Designing a minibinder against a Coprobacter DUF4468 protein

The target is a DUF4468 domain-containing protein from Coprobacter.

Target sequence: MKTLLLISYLLISFSCFCQKVSHIDISYVDPNTDFAYTISNTEFESTFKEEIKTKKISDKKDIAQIIFELNNLRIFKPCTSLDIRIKMEIWNDNKLLSEVYIDRFFVLKNGMTFNLSKSLKKIIYREIGFPIK

Starting binder: MTPAERKKLRRHIRRALAQLENAGVPDRHQKSQIKYIARRLGLEPKLKRGKEANRAELERLLAAASQ

Here is the predicted structure of the unmutated complex.
């Protein structure tokens, strides 16, 4: 009885997390685009204004997978200059929940830098049309 | 390249050098910067590994952009 209650609680909790995100908006350029200096998160949109493309992700399965991967990233403790090529906006309908920025090696999330995992990189690059084999 | 474009490139190279000194920049990011700058100047990039090699190459490219 206690084990079934715990399992039910965990399943309900997981469902609540997935249901809070309605869609993810991705703004991006070719991740391999070269430039003369590193492009911070605050400079990304102005620097690439004419090249930025957008993609909207609304499939619940894809959203759940992306959120799972974002929550399992490892912190990268050294201070480093980021070279942003991808911005993700995580939405609940009309409420912006989070902004996440991605370069080829790192993820900026909640003011912290993380290593870009192979699995997250593969998912996002496929979604924006630059699949990794 | 026009004088205005060359001035802008010098500003960008100085910014790249400042980034190298002020934060950890992965060697691959620095190599990407060097390739771009060398291409703009019509020069062959020197792509030796390491922060000191990258600084030296960016300084060489800045000097070329200043002529």

All structures and binding outcomes here are computed predictions rather than measurements.

The starting binder is the first incumbent, the design to beat. In its first helix, Gln19 rests against target Tyr37 and Thr38 and hydrogen-bonds to the latter's backbone and side chain. Could Q19Y cost the binder some of its predicted grip?

Result: Yes, the modelled grip loosens. The mutant has no reliable pose, but a rigid ring probably cannot reproduce the amide's hydrogen bonds.

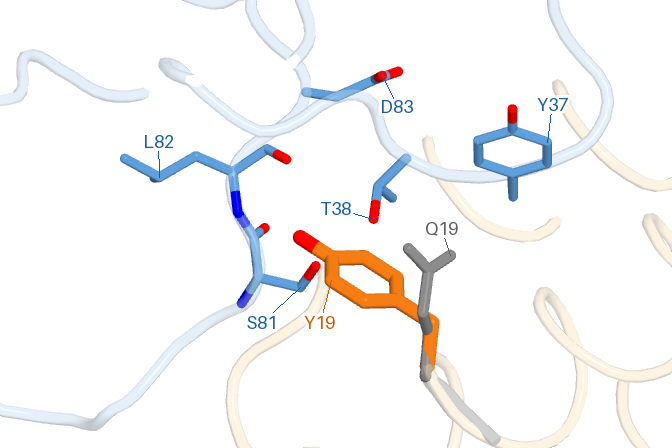
Q19Y overlaid on the earlier pose, with the old side chain gray, the new one orange and target residues, including Tyr37 and Thr38, blue. Only one of the repeated predictions is pictured each time, with dashes for its possible hydrogen bonds; the text counts only contacts that most of the models share.

Ala23, in the binder's loop, only grazes target Ser81. Does A23S give the target a stronger predicted partner?

Result: No, an equivalent one, so alanine stays. The pose is uncertain, and the added hydroxyl brings no evident benefit.

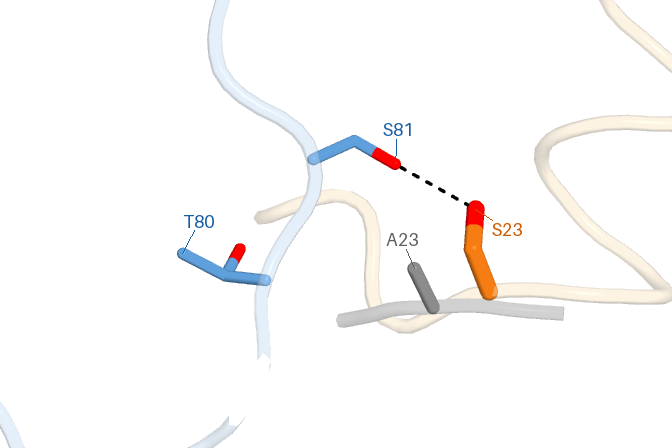
A23S beside target Thr80 and Ser81.

Q19L puts a hydrocarbon side chain where the binder's amide bonds to target Thr38. Is the target expected to be held more firmly?

Result: No, less firmly. No dependable structure emerges, though leucine's inability to form side-chain hydrogen bonds is a likely cause.

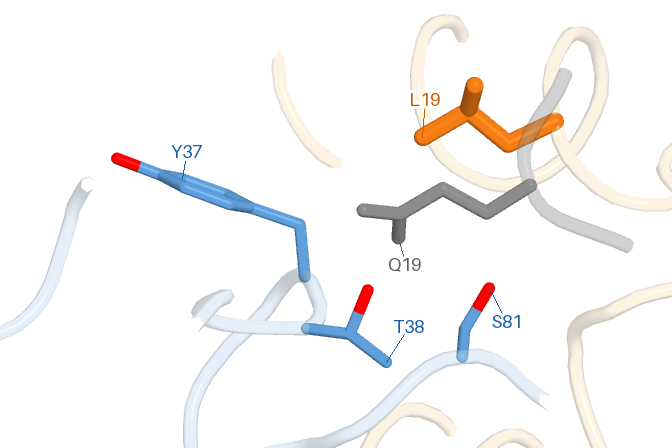
Q19L with target Tyr37, Thr38 and Ser81.

His29, in the binder's second helix, touches target Asp83 and Phe105 and hydrogen-bonds to Asp103. Is it correct that H29R outperforms the incumbent in predicted binding?

Result: No, it is on par, and histidine stays. Arginine keeps those neighbours, forms a salt bridge with Asp103, and reaches target Thr38 and the Ser81 backbone, while binder His12 gains contact with target Phe35. The cost of ordering a flexible side chain may cancel these gains.

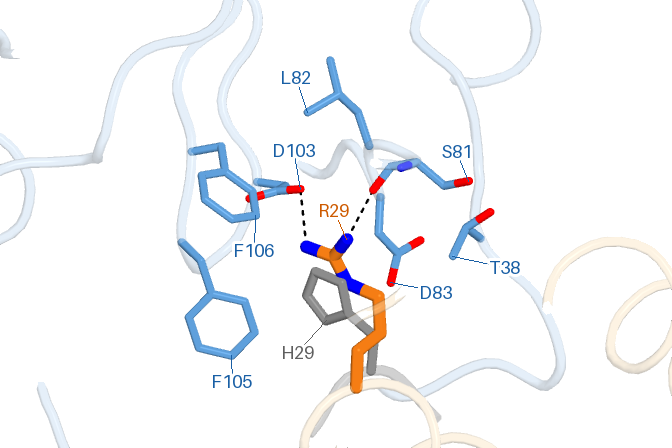
H29R among target Thr38, Ser81, Asp83, Asp103 and Phe105.

The backbone of Gly24, in the binder's loop, hydrogen-bonds to target Thr80 and Ser81. Which way does G24P shift predicted affinity?

Result: Upward, and the mutant becomes the incumbent. Proline keeps the backbone pairing with Ser81 and trades the Thr80 bond for another to Ser81. Its ring plausibly stiffens the loop in a shape suited to binding.

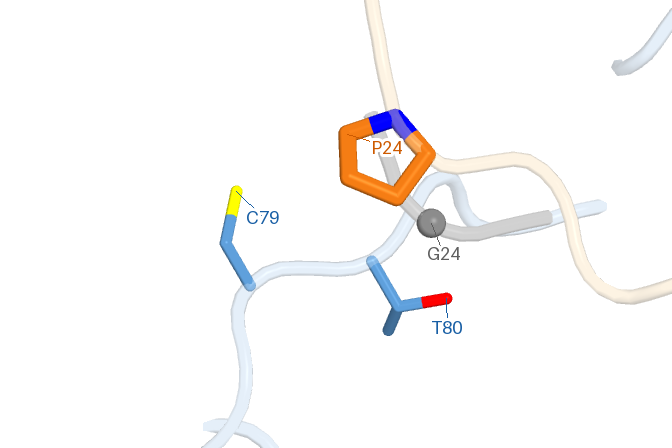
G24P beside target Cys79 and Thr80.

Gln33, in the binder's second helix, lies against target Ala36 and Tyr37. Could Q33N weaken the modelled grip?

Result: No, the predicted grip tightens greatly, and Q33N joins G24P in the incumbent. Asparagine keeps the packing and adds a hydrogen bond to the backbone of target Phe35, although binder Arg15 loses its bond to Tyr37. The shorter side chain seems to place its amide just where the target's loop can use it.

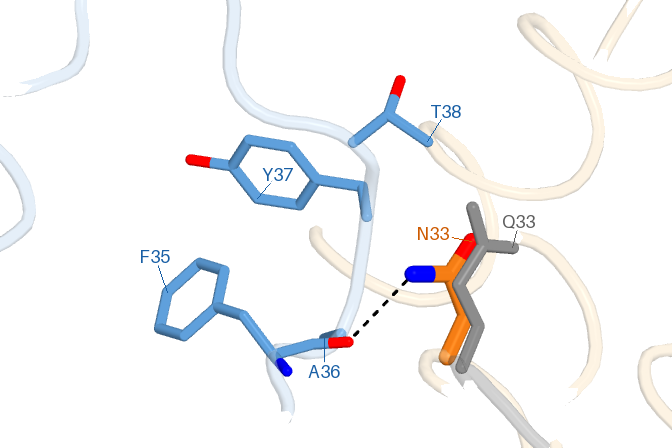
Q33N with target Phe35, Ala36 and Tyr37.

Q19W replaces the binder glutamine that bonds to target Thr38 with a bulky indole. Does the model hold the target more firmly?

Result: No, far less firmly. No pose is trustworthy, but the ring probably fits poorly and sacrifices the amide's bonds.

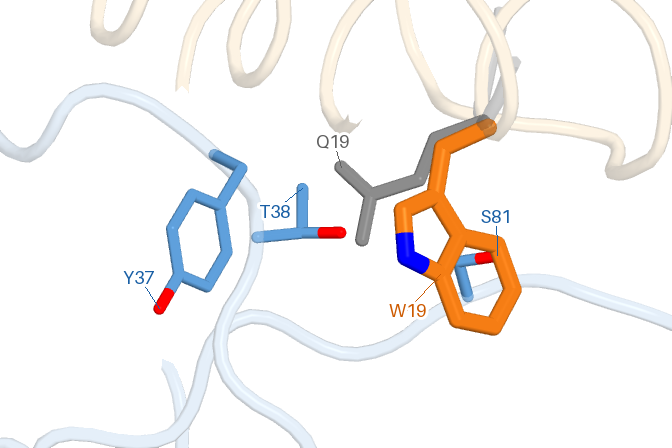
Q19W near target Tyr37, Thr38 and Ser81.

Binder Asn33 bonds to the target's Phe35 backbone and touches Ala36 and Tyr37. Does N33L, similar in size but nonpolar, beat the incumbent in predicted binding?

Result: No, it falls far short. Leucine retains the packing but loses the hydrogen bond, which suggests that the bond matters. Contacts also shift at binder Arg15, Pro26 and His29.

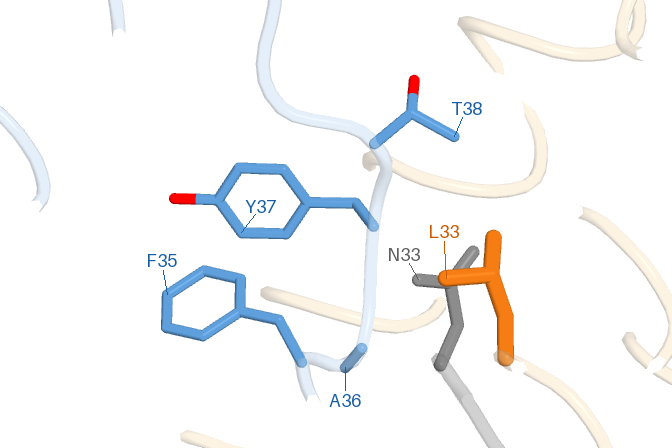
N33L against target Phe35, Ala36 and Tyr37.

Arg15, in the binder's first helix, leans on target Tyr37 and forms a salt bridge with Glu43. In which direction does R15S move computed affinity?

Result: Sharply downward. The mutant cannot be placed reliably, but serine is uncharged and presumably too short to serve either partner.

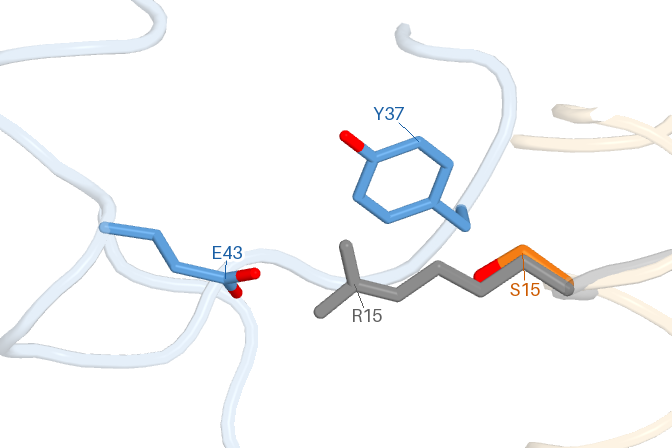
R15S overlaid on the earlier pose, with target Tyr37 and Glu43.

N33V swaps the binder amide that reaches the target's Phe35 backbone for a branched hydrocarbon. Could it cost some predicted grip?

Result: Yes, a great deal. Valine still touches target Ala36 and Tyr37, but the backbone bond disappears, the likely cause. Among other shifts, binder Pro24 loses a bond to target Ser81, and binder Ser32 its bond to target Asp34.

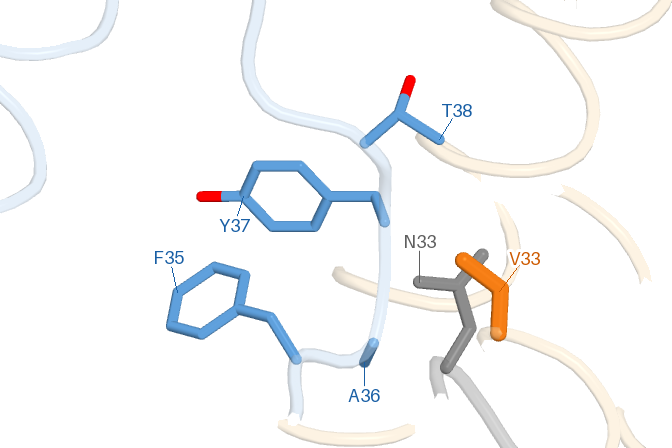
N33V with target Phe35, Ala36 and Tyr37.

R15F puts an aromatic ring where the binder's arginine meets target Tyr37 and Glu43. Is this expected to make a stronger partner?

Result: No, a much weaker one, with no settled pose. Phenylalanine could in principle stack on tyrosine, so the missing positive charge opposite Glu43 may be decisive.

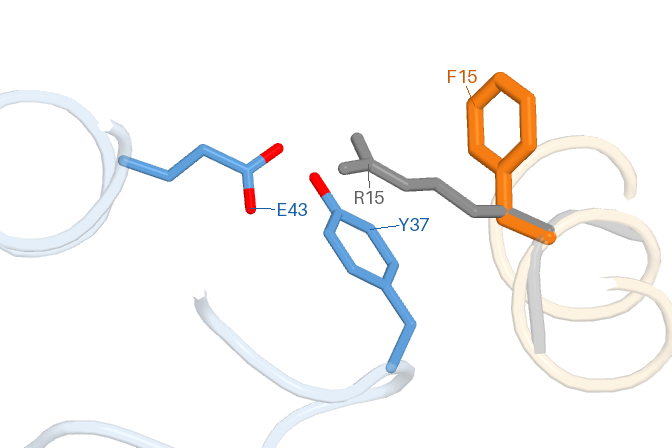
R15F overlaid on the earlier pose, beside target Tyr37 and Glu43.

Arg28, in the binder's second helix, touches target Phe105 and sits near the like charge of target Arg104. Does R28W leave the target more firmly bound in the model?

Result: No, far less firmly. The geometry is uncertain, but tryptophan's bulk may outweigh any relief from charge repulsion.

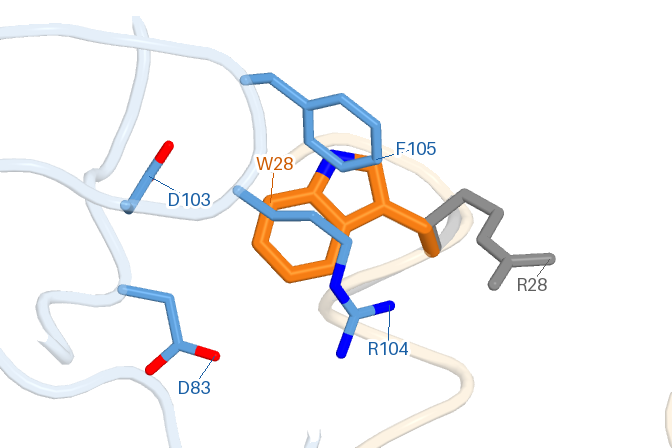
R28W overlaid on the earlier pose, near target Arg104 and Phe105.

His12, in the binder's first helix, rests on target Phe35, Ala36 and Tyr37. Is it fair to expect H12M to outperform the incumbent?

Result: No, it is predicted to bind far worse. No reliable pose shows why, though the site may prefer a polar side chain.

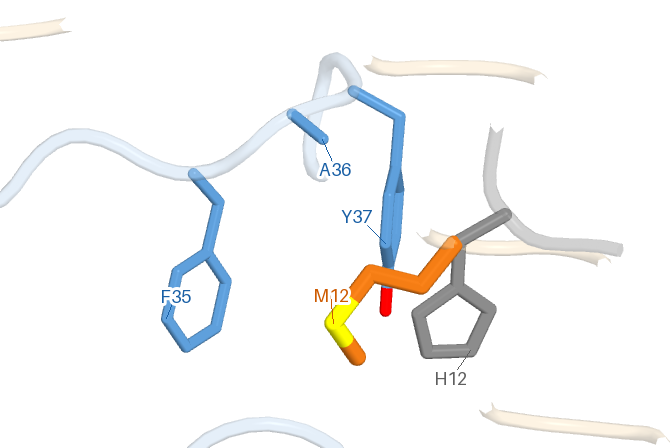
H12M beside target Phe35, Ala36 and Tyr37.

H12Q offers that same target stretch, Phe35 to Tyr37, an amide in place of the binder's imidazole. Where does predicted affinity go?

Result: Upward, and H12Q is carried forward. Glutamine touches Ala36 and Tyr37 but no longer Phe35, and binder Pro24 loses a bond to target Ser81. These contacts do not explain the gain, although it fits a preference for polarity.

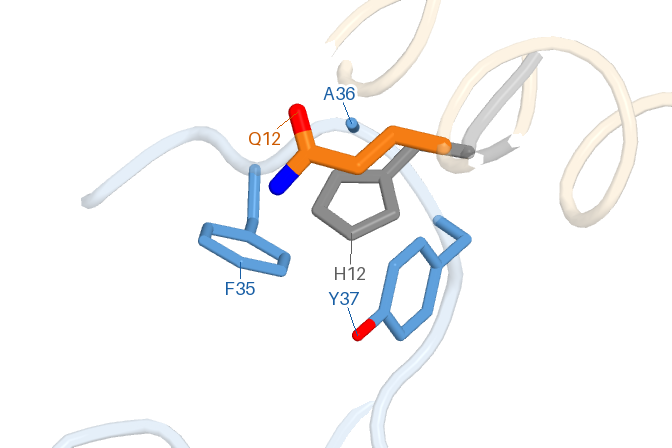
H12Q beside target Phe35, Ala36 and Tyr37.

Binder Pro24 now nestles against target Cys79 and Thr80 and pairs with the Ser81 backbone. Could P24V loosen the computed grip?

Result: Yes, it loosens. Valine keeps the Ser81 pairing and makes a backbone bond to Thr80, but loses proline's packing. The ring's fit and rigidity probably count for more.

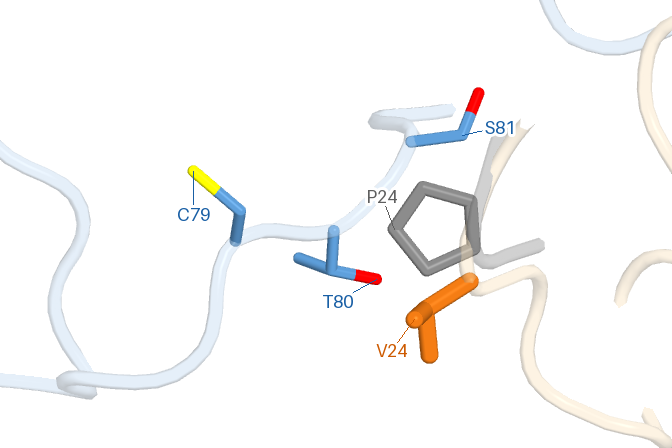
P24V with target Cys79, Thr80 and Ser81.

Tyr36, in the binder's second helix, lies across target Asp34, Phe35 and Ala36. Does Y36F make a stronger predicted partner?

Result: No, a weaker one. Phenylalanine touches the same residues, so the contacts leave the hydroxyl's apparent value unexplained.

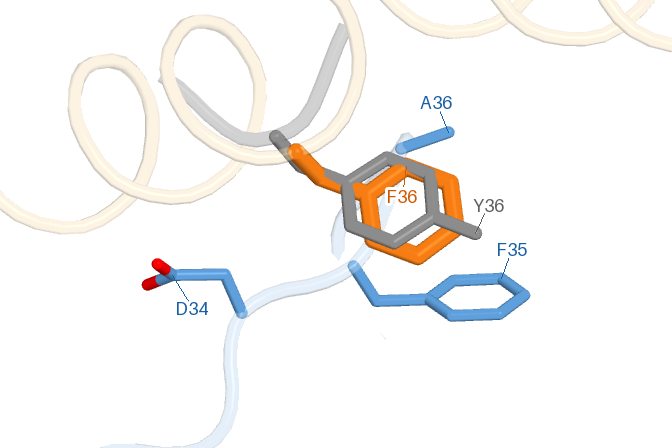
Y36F against target Asp34, Phe35 and Ala36.

Binder Gln19 touches target Thr38 and bonds to its backbone and side chain. Is the target expected to be held more firmly with the shorter amide of Q19N?

Result: No, much less firmly. Asparagine keeps the side-chain bond but loses the backbone bond and the packing. This position appears to need glutamine's reach as well as its chemistry.

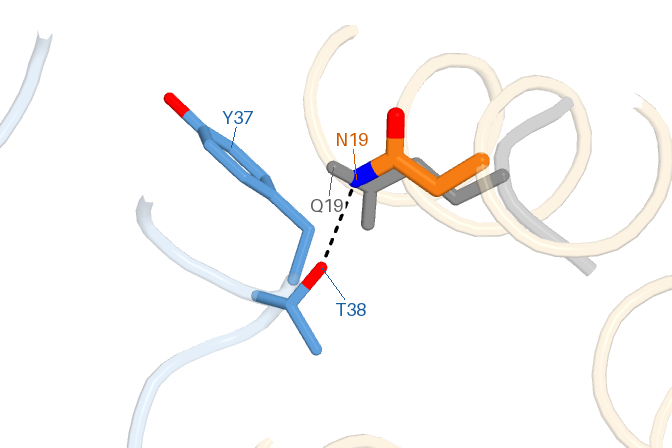
Q19N near target Tyr37 and Thr38.

Binder Arg28 still rests on target Phe105. Does reversing its charge with R28E beat the incumbent in predicted binding?

Result: No, the two are on par, and arginine stays. Glutamate also touches Phe105, suggesting that a flexible side chain serves here with either charge.

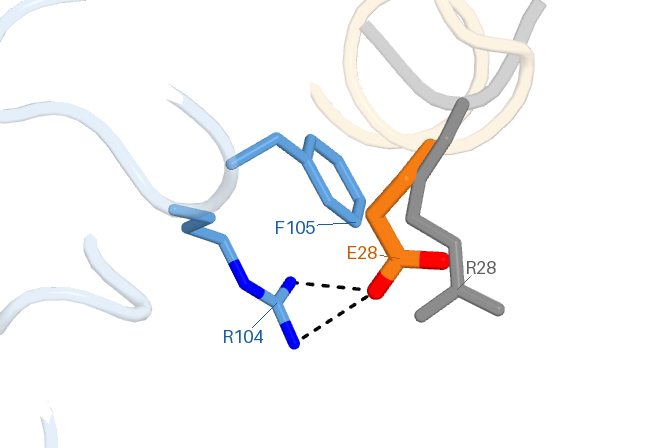
R28E beside target Arg104 and Phe105.

Lys35, in the binder's second helix, just brushes target Asp34. Which way does K35R shift predicted affinity?

Result: Neither way, so lysine stays. Arginine presses against Asp34 and forms a salt bridge with it, but also approaches target Arg104, whose repulsion may offset the gain.

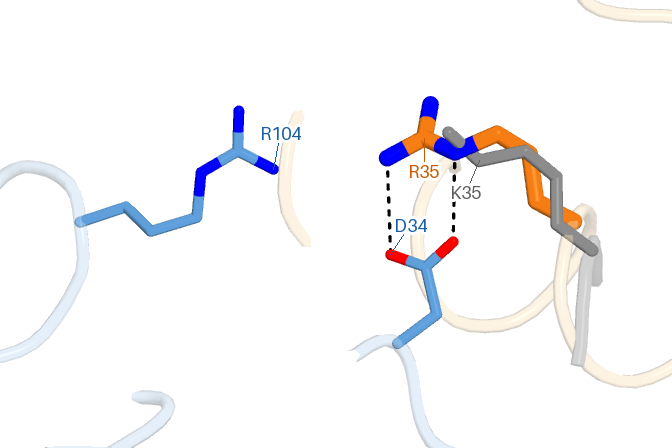
K35R with target Asp34 and Arg104.

The best design carries H12Q/G24P/Q33N and is predicted to bind far better than the start, with a confidently modelled interface.

Final binder: MTPAERKKLRRQIRRALAQLENAPVPDRHQKSNIKYIARRLGLEPKLKRGKEANRAELERLLAAASQ

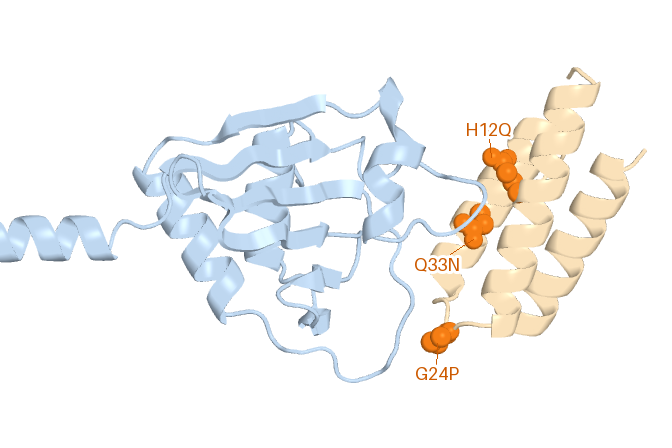
The final complex, with the target pale blue, the binder pale orange and the H12Q/G24P/Q33N side chains as orange spheres.

The predictions favor a binder that meets the target's Asp34 to Thr38 loop with polar side chains of well-matched length: Gln19 for target Thr38, Asn33 for the Phe35 backbone, and Gln12 against Ala36 and Tyr37. Alongside these, they favor binder Tyr36 with its hydroxyl, a long, positive Arg15 facing target Glu43, and a rigid Pro24 against target Cys79 to Ser81.

Binder positions 23, 28, 29 and 35 tolerate some change, but new salt bridges at 29 and 35 bring no predicted gain. The changes to avoid are hydrophobic replacements at binder positions 12, 15, 19 and 33, shorter side chains at 15 and 19, valine at 24, and a bulky aromatic at 28.